# A nanobody against a RelE/ParE family toxin

Look first at one glutamate on a helix of our target, a type II toxin-antitoxin system RelE/ParE family toxin from Mucilaginibacter. The nanobody's CDR2 loop gathers around it, offering hydrogen bonds from its backbone.

Here is the target: MDEFEIFWSDEARKTFVEVIEYLEYKWTIKEINDFISRTDSILIKIRTNPFLFQQHKNDPSIRQAVLHPNVSLLYRVTDDQKIIFLLTFWDNRQDSERLKIE

And here is the starting nanobody: QVQLVESGGGLVQPGGSLRLSCAASGSSFDFFLMGWYRQAPGEQRESVASMFSKGLADYADSVKGRFTISRDNAKNTVALQMNSLKPEDTAVYYCHANTVDSSGLVLYWGQGTQVTVSS

Structure prediction before any mutation:
């Protein structure tokens, strides 16, 4: 299977930075760098196996990768199966209905 | 595209001070990390100081207590106040900045500014 191409939505870019900013108050520099490295590693995995992670219960086109116990990444695999569109980085403790998928 | 431009380098006597500044121009990005590396002739490039966007900072052991990193996020600038300079601080100092664009994680480098500490 060919690799999928990953695109970061504006929301995903914004929320990734917001997660980093939140972690500055809670974590050491090493822990933040480890989180960034794990995020990169998971993105590499989904490029070759975009259906590795479970479907989001509100929309079967959306997958949810857990990056850390409190942080998830939501992404969409398009019907042509060539594109992965990153939707948002999201705190697992937040109400899932707060997410607006457009 | 993003360009990082350093300024503030120069020649200074031991014990003196310099302030380096780096400004990002081009697109309006939120840089989650900005910082400084340096490279002396014949040496590998080494991290000097870095700062995440809310102020969490890290310093090389060799500069702790003498150098202070700061950022102005509204202007996308990072500065390095260098006090009590020593000859071993002589190097080209490079600004760096990290962000995310539509293709992923991106690292930008400046062209470097020379700092020379000499009697």
């Amino acid at each position: 299977m060919d690799e999928f191409e990953i695109f970061w939505s504006d929301e995903a870019r914004k929320t990734f930075v917001e997660v980093i900013e939140y972690l500055e108050y809670k974590w050491t520099i090493k822990e933040i760098n480890d989180f960034i490295s794990r995020t990169d590693s998971i993105l590499i995995k989904i490029r070759t196996n975009p259906f590795l992670f479970q479907q989001h219960k509100n929309d079967p086109s959306i997958r949810q990768a857990v990056l850390h116990p409190n942080v998830s990444l939501l992404y969409r695999v398009t019907d042509d199966q060539k594109i992965i569109f990153l939707l948002t980085f999201w705190d697992n403790r937040q109400d899932s209905e707060r997410l607006k998928i457009e | 595209q993003v360009q990082l431009v350093e300024s503030g380098g120069g020649l200074v006597q031991p014990g003196g001070s310099l302030r380096l500044s780096c400004a990002a121009s081009g697109s309006s990005f939120d840089f989650f990390l900005m910082g400084w590396y340096r490279q002396a002739p014949g040496e590998q490039r080494e991290s000097v100081a870095s700062m995440f966007s809310k102020g969490l900072a890290d310093y090389a052991d060799s500069v702790k207590g003498r150098f202070t990193i700061s950022r102005d996020n509204a202007k996308n600038t990072v500065a390095l106040q260098m006090n009590s300079l020593k000859p071993e601080d002589t190097a080209v100092y490079y600004c760096h900045a990290n962000t995310v664009d539509s293709s992923g994680l991106v690292l930008y480098w400046g062209q470097g500014t020379q700092v020379t500490v000499s009697s």

Numbering runs sequentially along each chain, without an antibody scheme, making that glutamate Glu24. Every structure and binding effect here comes from prediction, not from laboratory measurement. Each variant is built on the running best, initially this nanobody, and compared with it.

## The helical face and the strand

We begin with F32Y in CDR1, where the binder's Phe32 rests against the target's Phe16, Ile20 and Ile36. Of the two, the starting design and the variant, the better predicted binder is the variant, so Tyr32 is carried forward. It touches the same residues, leaving the benefit of its added hydroxyl unexplained.

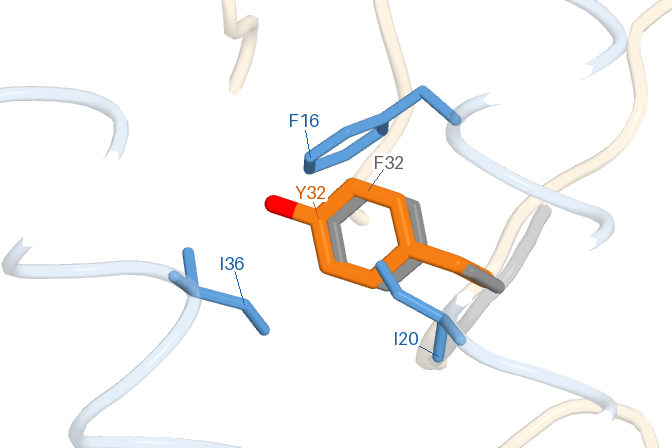
F32Y, with the old side chain gray, the new one orange, and the target's Phe16, Ile20 and Ile36 blue. These views use one predicted model apiece and draw its polar contacts as dashes; the discussion ignores those that don't recur across predictions.

Next comes F52L/K54Y in CDR2. The binder's Phe52 lies against the target's Ile20, Glu24 and Ile32; its Lys54 meets the target's Glu21, Glu24 and Tyr25, with a backbone hydrogen bond to Glu24. It would seem that the pair leaves predicted affinity far lower. No reliable pose emerges, so we cannot trace the damage.

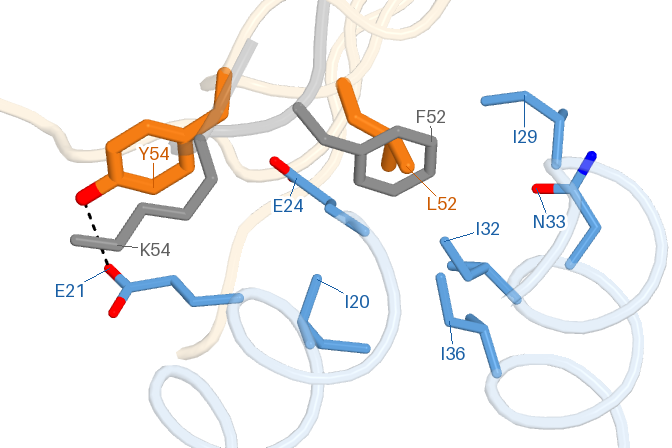
F52L/K54Y beside the target's Ile20, Glu21, Glu24 and Ile32.

Let's talk about S102D in CDR3, where the binder's Ser102 bonds backbone to backbone with Trp8 on a target strand. It doesn't appreciably change predicted binding, and serine stays. The hydrogen bond survives, presumably because it needs no particular side chain.

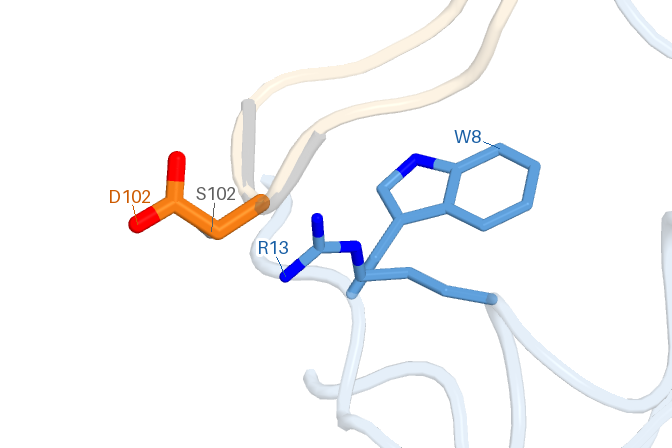
S102D beside the target's Trp8 and Arg13.

F52L/S102E alters both that strand partner and the ring lying on the target's Ile20, Glu24 and Ile32. Following these changes, the target is expected to be bound worse than by the running best. Leucine trades the target's Ile20 for Ile29, while glutamate keeps the strand bond. The binder's Leu56 gains the target's Thr28, and its Val100 loses a backbone hydrogen bond to the target's Arg13. Either change could contribute.

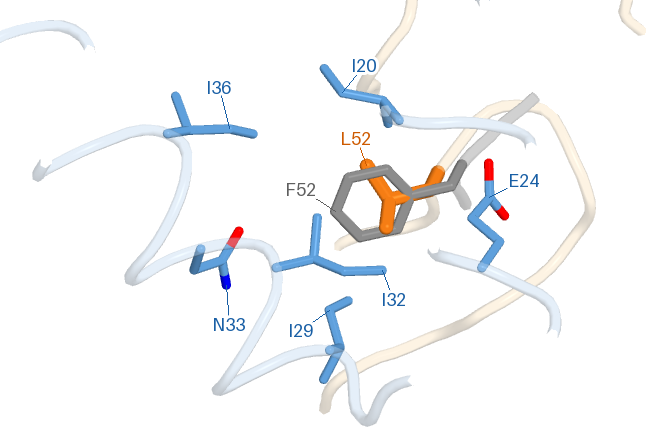
F52L, from F52L/S102E, with the target's Ile20, Glu24, Ile29 and Ile32.

Now take F52L alone, removing the same ring. Between this variant and the running best, prediction favors the running best. Leucine again reaches the target's Glu24, Ile29 and Ile32 but misses Ile20. Although hydrophobic, it is probably too small to span the patch.

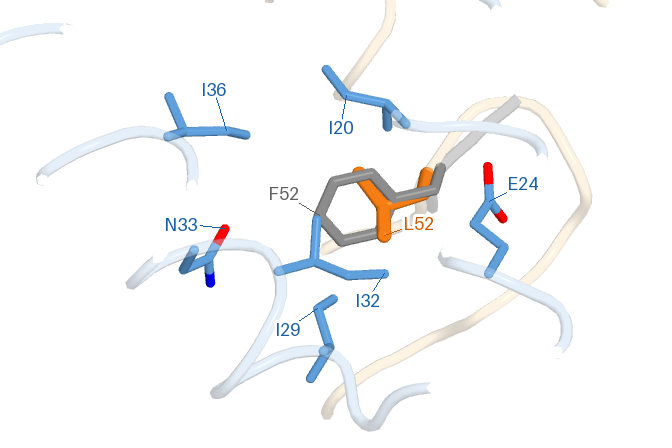
F52L alone, with the target's Ile20, Glu24, Ile29 and Ile32.

In D58I/S102V, the binder's original aspartate touches the target's Ile29, and its serine bonds to Trp8. Modelled affinity appears to end up lower. Both contacts persist, although the binder's Val100 loses its bond to the target's Arg13. We cannot say which hydrophobic replacement is responsible.

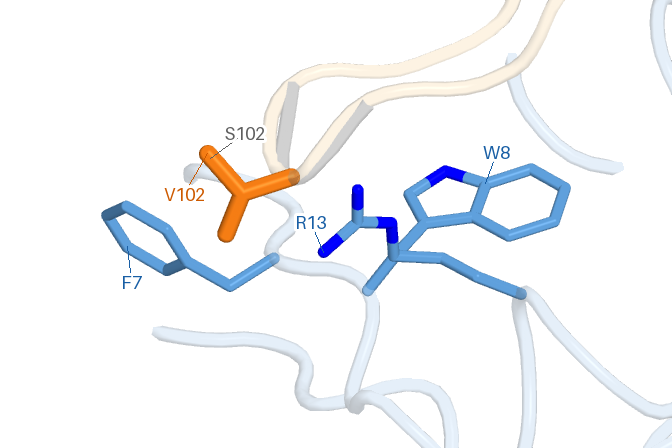
S102V beside the target's Phe7, Trp8 and Arg13.

## Around CDR1 and CDR2

Consider F29Q/K54Q. The binder's Phe29 only grazes the target's Arg13, while its Lys54 lies along the target's Glu21, Glu24 and Tyr25. The pair makes no real difference to computed binding and is not kept. The binder's Gln29 has no stable partner; its Gln54 preserves lysine's contacts and adds a hydrogen bond to Tyr25. An extra bond need not pay, perhaps because water already satisfies such groups.

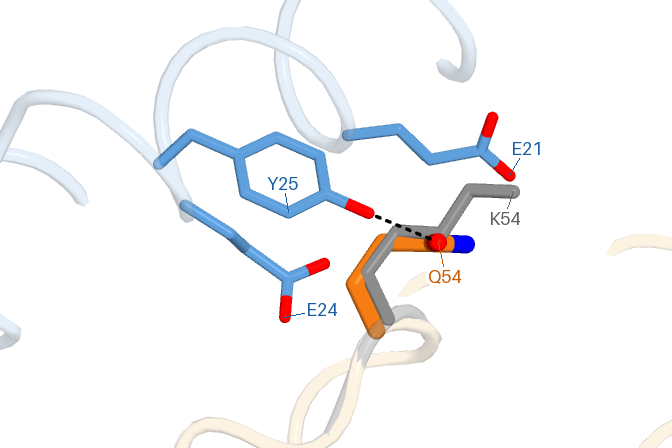
K54Q beside the target's Glu21, Glu24 and Tyr25.

D30N removes the charge from the binder's Asp30, which brushes the target's Val17. After this change, the target is predicted to be bound about as well as before, and the running best stands. Asparagine makes no lasting contact, suggesting that this side chain offers little directly.

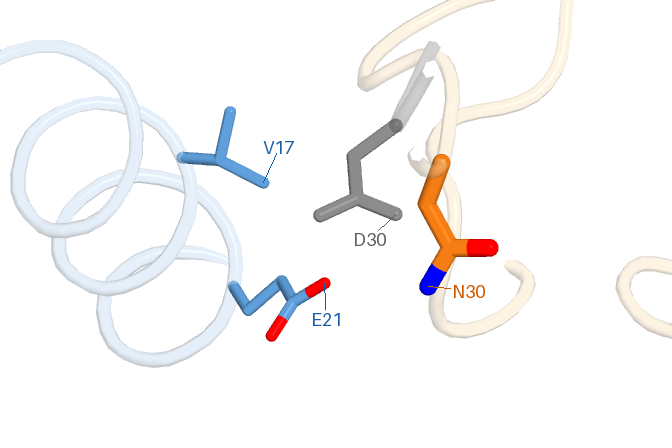
D30N near the target's Val17 and Glu21.

L33R replaces the binder's Leu33, which has no regular partner on the target. Of the variant and the running best, neither is clearly the better predicted binder, so leucine remains. Arginine reaches a hydrogen bond with the target's Asn33, but restraining a long, flexible side chain may offset the gain.

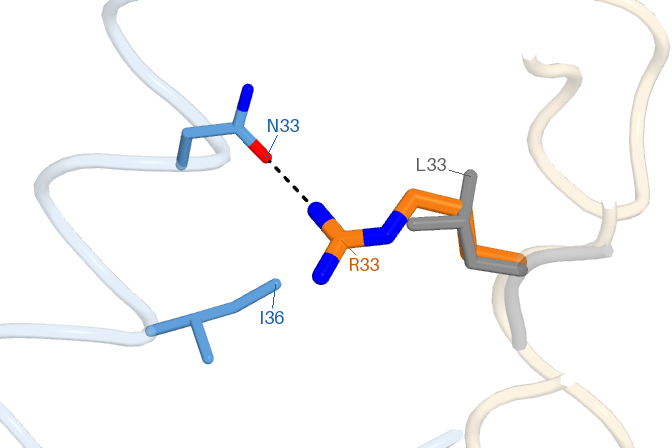
L33R near the target's Asn33 and Ile36.

Now L56F/S102D. The binder's Leu56 sits against the target's Glu24 and Ile29 and bonds to Glu24 through its backbone; its Ser102 pairs with the target's Trp8. These changes would seem to leave predicted affinity much lower, with no dependable pose. Since S102D alone is tolerated on this design, a bulky ring crowding CDR2 is the likelier cause, though L56F is not tested separately.

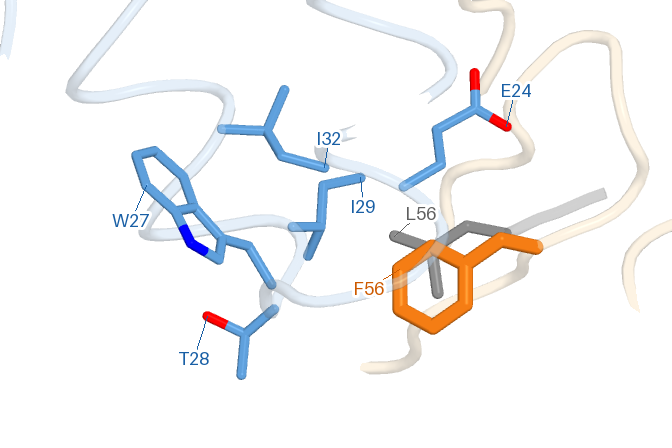
L56F among the target's Glu24, Trp27, Thr28, Ile29 and Ile32.

Let's turn to Y32M, at the binder tyrosine covering the target's Phe16, Ile20 and Ile36. It hurts predicted binding badly. Methionine keeps Phe16 and finds the target's Val17 but gives up both isoleucines, and the binder's Val100 loses its bond to the target's Arg13. A broad aromatic ring probably fills this surface better than a slender chain.

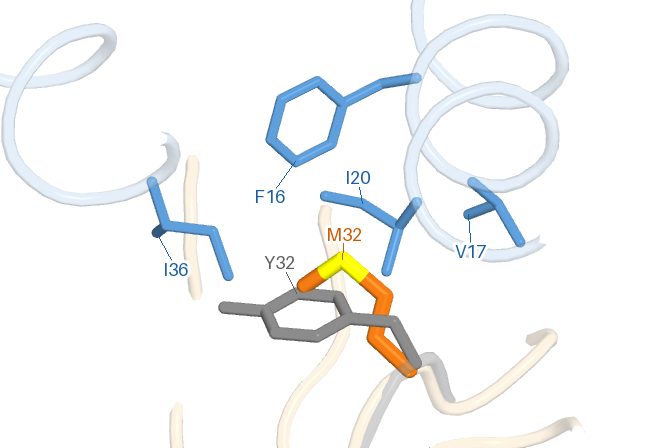
Y32M against the target's Phe16, Val17, Ile20 and Ile36.

## CDR3 and the edges of the site

D101Q changes the binder's Asp101, which only skims the target's Trp8 and Arg13. Following it, we expect the target to be bound about as well as by the running best, which stays. Glutamine is just as peripheral. The binder's Ser53 loses a hydrogen bond to the target's Glu24, and its Leu105 leaves the target's Asp40, apparently at little cost.

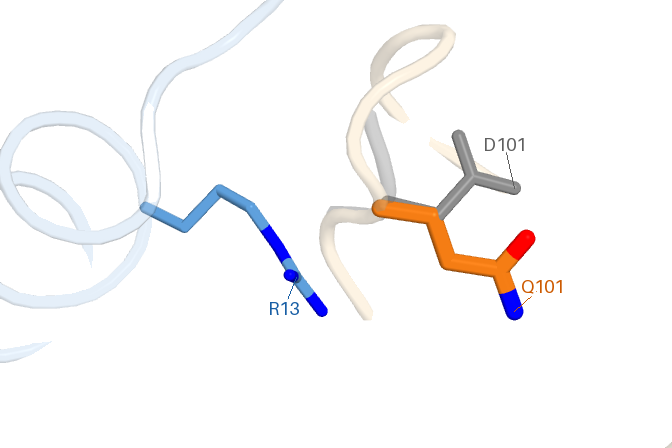
D101Q beside the target's Arg13.

In D30G/L105R, the binder's Asp30 starts in glancing contact with the target's Val17, and its Leu105 lies against the target's Phe16 and Asp40. Of the two designs, the stronger predicted binder is the variant, which becomes the running best.

The binder's Arg105 keeps Phe16, adds the target's Ile36 and forms a salt bridge with Asp40. Arginine plausibly suits this spot, laying its hydrocarbon stem on hydrophobic residues and its charged tip by the acid. Glycine makes no steady contact, but the binder's neighboring Phe29 now settles onto the target's Asp10 and Lys14, while its Tyr32 releases Ile36. Glycine may let CDR1 rearrange, so neither change gets sole credit.

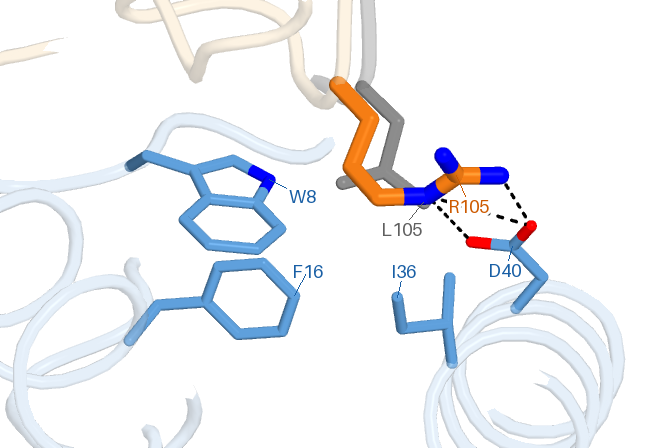
L105R with the target's Trp8, Phe16, Ile36 and Asp40.

## The isoleucine patch and the Trp8 region

On this background we try F52L, where the binder's ring now touches the target's Ile20, Glu24, Ile29 and Ile32. It would seem to leave computed affinity far lower. Of those partners only Ile20 is lost, again suggesting that reach matters.

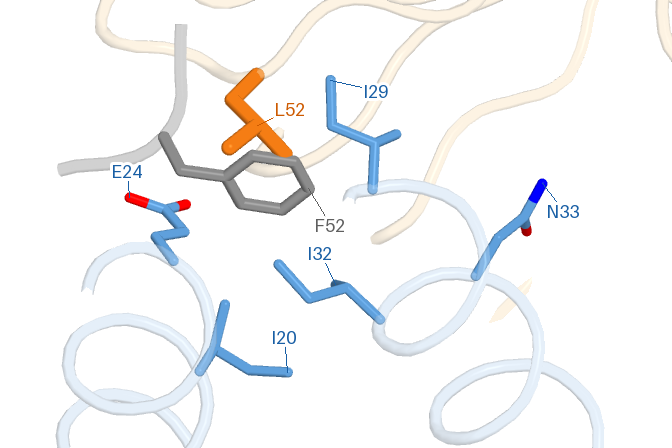
F52L with the target's Ile20, Glu24, Ile29 and Ile32.

Let's look at F52L/S102D, replacing that ring and the serine paired with the target's Trp8. It greatly weakens predicted binding. The pose shifts: leucine retains only the target's Glu24 and Ile29, and aspartate exchanges the strand bond for a salt bridge with the target's Arg13. New contacts form at the target's Asn33 and Ile36, but CDR1 lets go of the target's Asp10, Lys14 and Phe16, apparently a poor trade.

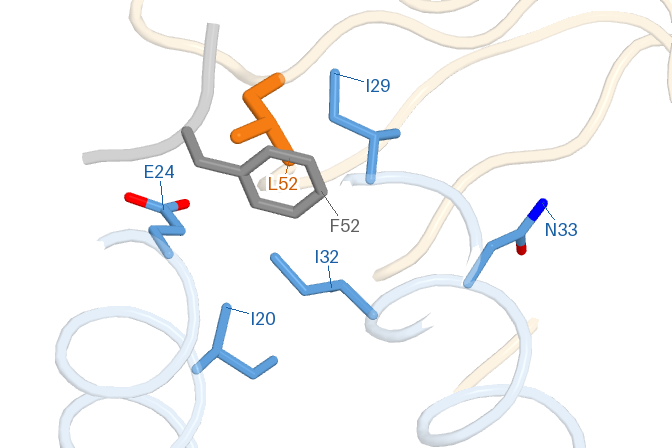
F52L, from F52L/S102D, with the target's Ile20, Glu24, Ile29 and Ile32.

L33R/S102D changes the binder's unengaged Leu33 and the same strand-bonded serine. With both in place, the target is expected to be held about as well as by the running best, and neither is adopted. Arginine hydrogen-bonds to the target's Asn33, and aspartate keeps the backbone bond to Trp8, suggesting that the original seating survives.

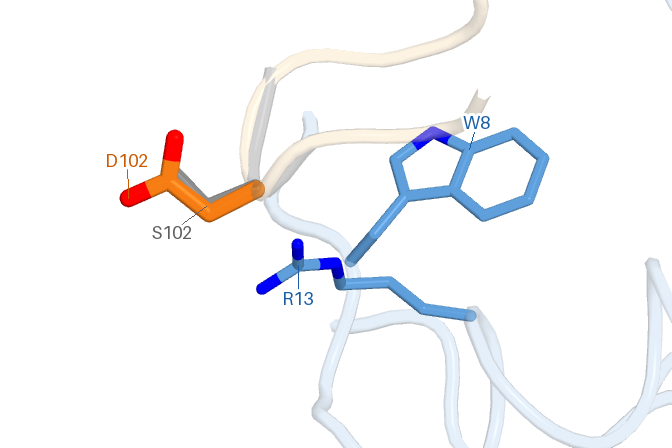
S102D, from L33R/S102D, beside the target's Trp8 and Arg13.

F52M puts a flexible chain in place of the ring spanning the target's Ile20, Glu24, Ile29 and Ile32. Of the two, the running best is the better modelled binder. Methionine misses Ile20 and Ile32, and the pose moves, with CDR1 exchanging the target's Asp10, Lys14 and Phe16 for Val17, Asn33 and Ile36. Length apparently cannot substitute for the ring's shape.

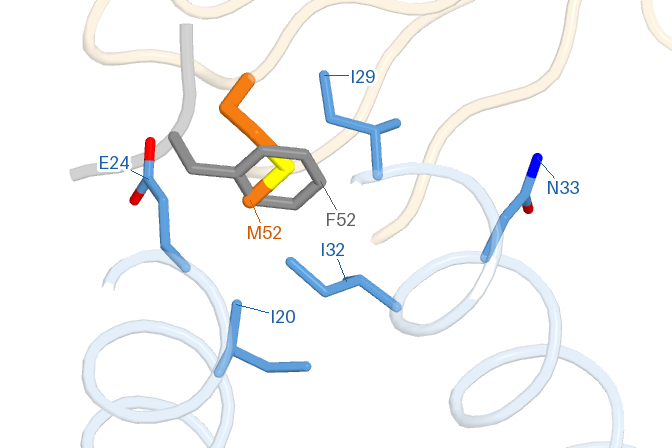
F52M with the target's Ile20, Glu24, Ile29 and Ile32.

Now S102D by itself on the current running best, whose serine still bonds to the target's Trp8. Predicted affinity seems to come out far lower. Aspartate abandons Trp8 for a salt bridge with the target's Arg13, and the binder shifts. Its Lys54 gains a salt bridge with the target's Glu21, among other new contacts, but CDR1 loses the target's Asp10, Lys14 and Phe16. Aspartate may be tolerable only while the strand bond holds; the contacts don't explain why that varies between backgrounds.

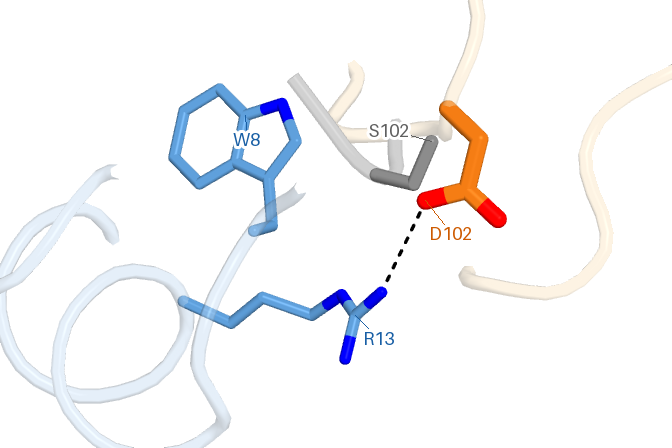
S102D by the target's Trp8 and Arg13, with the old binder laid onto the new pose.

In F29S/R105I, the binder gives up a ring lying on the target's Asp10, Arg13 and Lys14, and an arginine engaging the target's Phe16, Ile36 and Asp40. Following these changes, the target is predicted to be bound worse than by the running best. Serine finds no steady partner, and isoleucine touches the target's Trp8 and Phe16 without a salt bridge. The binder's Tyr32 regains Ile36, while its Val100 loses the Arg13 bond. Lost packing and lost charge pairing could both matter.

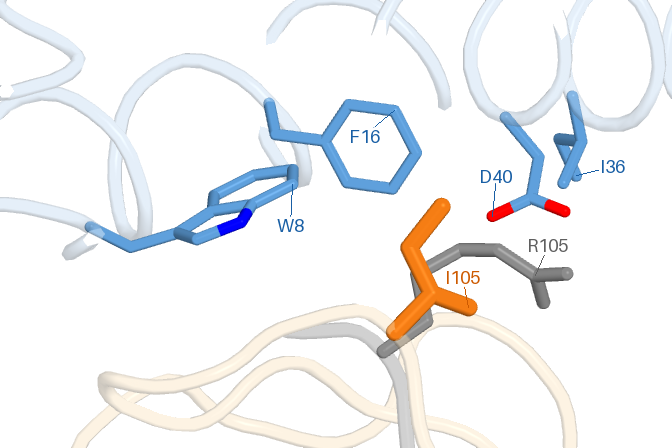
R105I with the target's Trp8, Phe16, Ile36 and Asp40.

## The whole interface

The best design overall carries D30G/F32Y/L105R. It is predicted to bind far better than the start, with a confidently modelled interface.

Its sequence is: QVQLVESGGGLVQPGGSLRLSCAASGSSFGFYLMGWYRQAPGEQRESVASMFSKGLADYADSVKGRFTISRDNAKNTVALQMNSLKPEDTAVYYCHANTVDSSGRVLYWGQGTQVTVSS

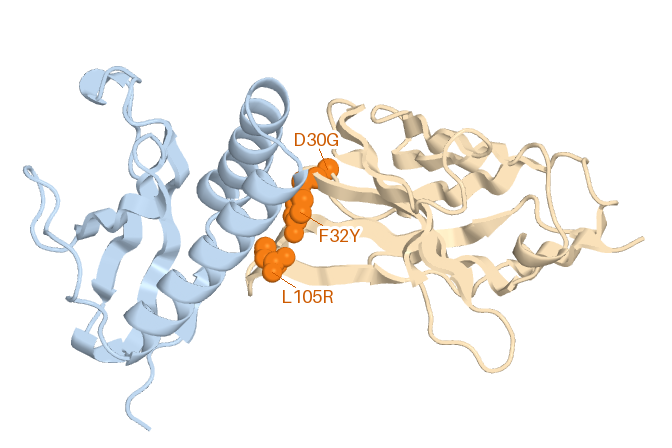
The final complex, with the target pale blue, the binder pale orange, and side chains that differ from the start as orange spheres.

So what does this target want? The predictions favor aromatic rings on its hydrophobic helical face: the binder's Tyr32 over the target's Phe16 and Ile20, and its Phe52 across the isoleucine patch. They favor binder residues 53 to 56 holding the target's Glu24 through their backbone, with the binder's Val100 against the target's Trp8, Arg13 and Phe16, and its Ser102 paired with Trp8. At the edges, they favor the binder's Gly30 and Arg105 together, with its Phe29 seated and the arginine reaching the target's Asp40.

They disfavor leucine or methionine at binder position 52, methionine at 32, and probably a bulky ring at 56. An acid at 102 is a risk, and in these models a new salt bridge does not repay moving the binder off its packing and backbone contacts.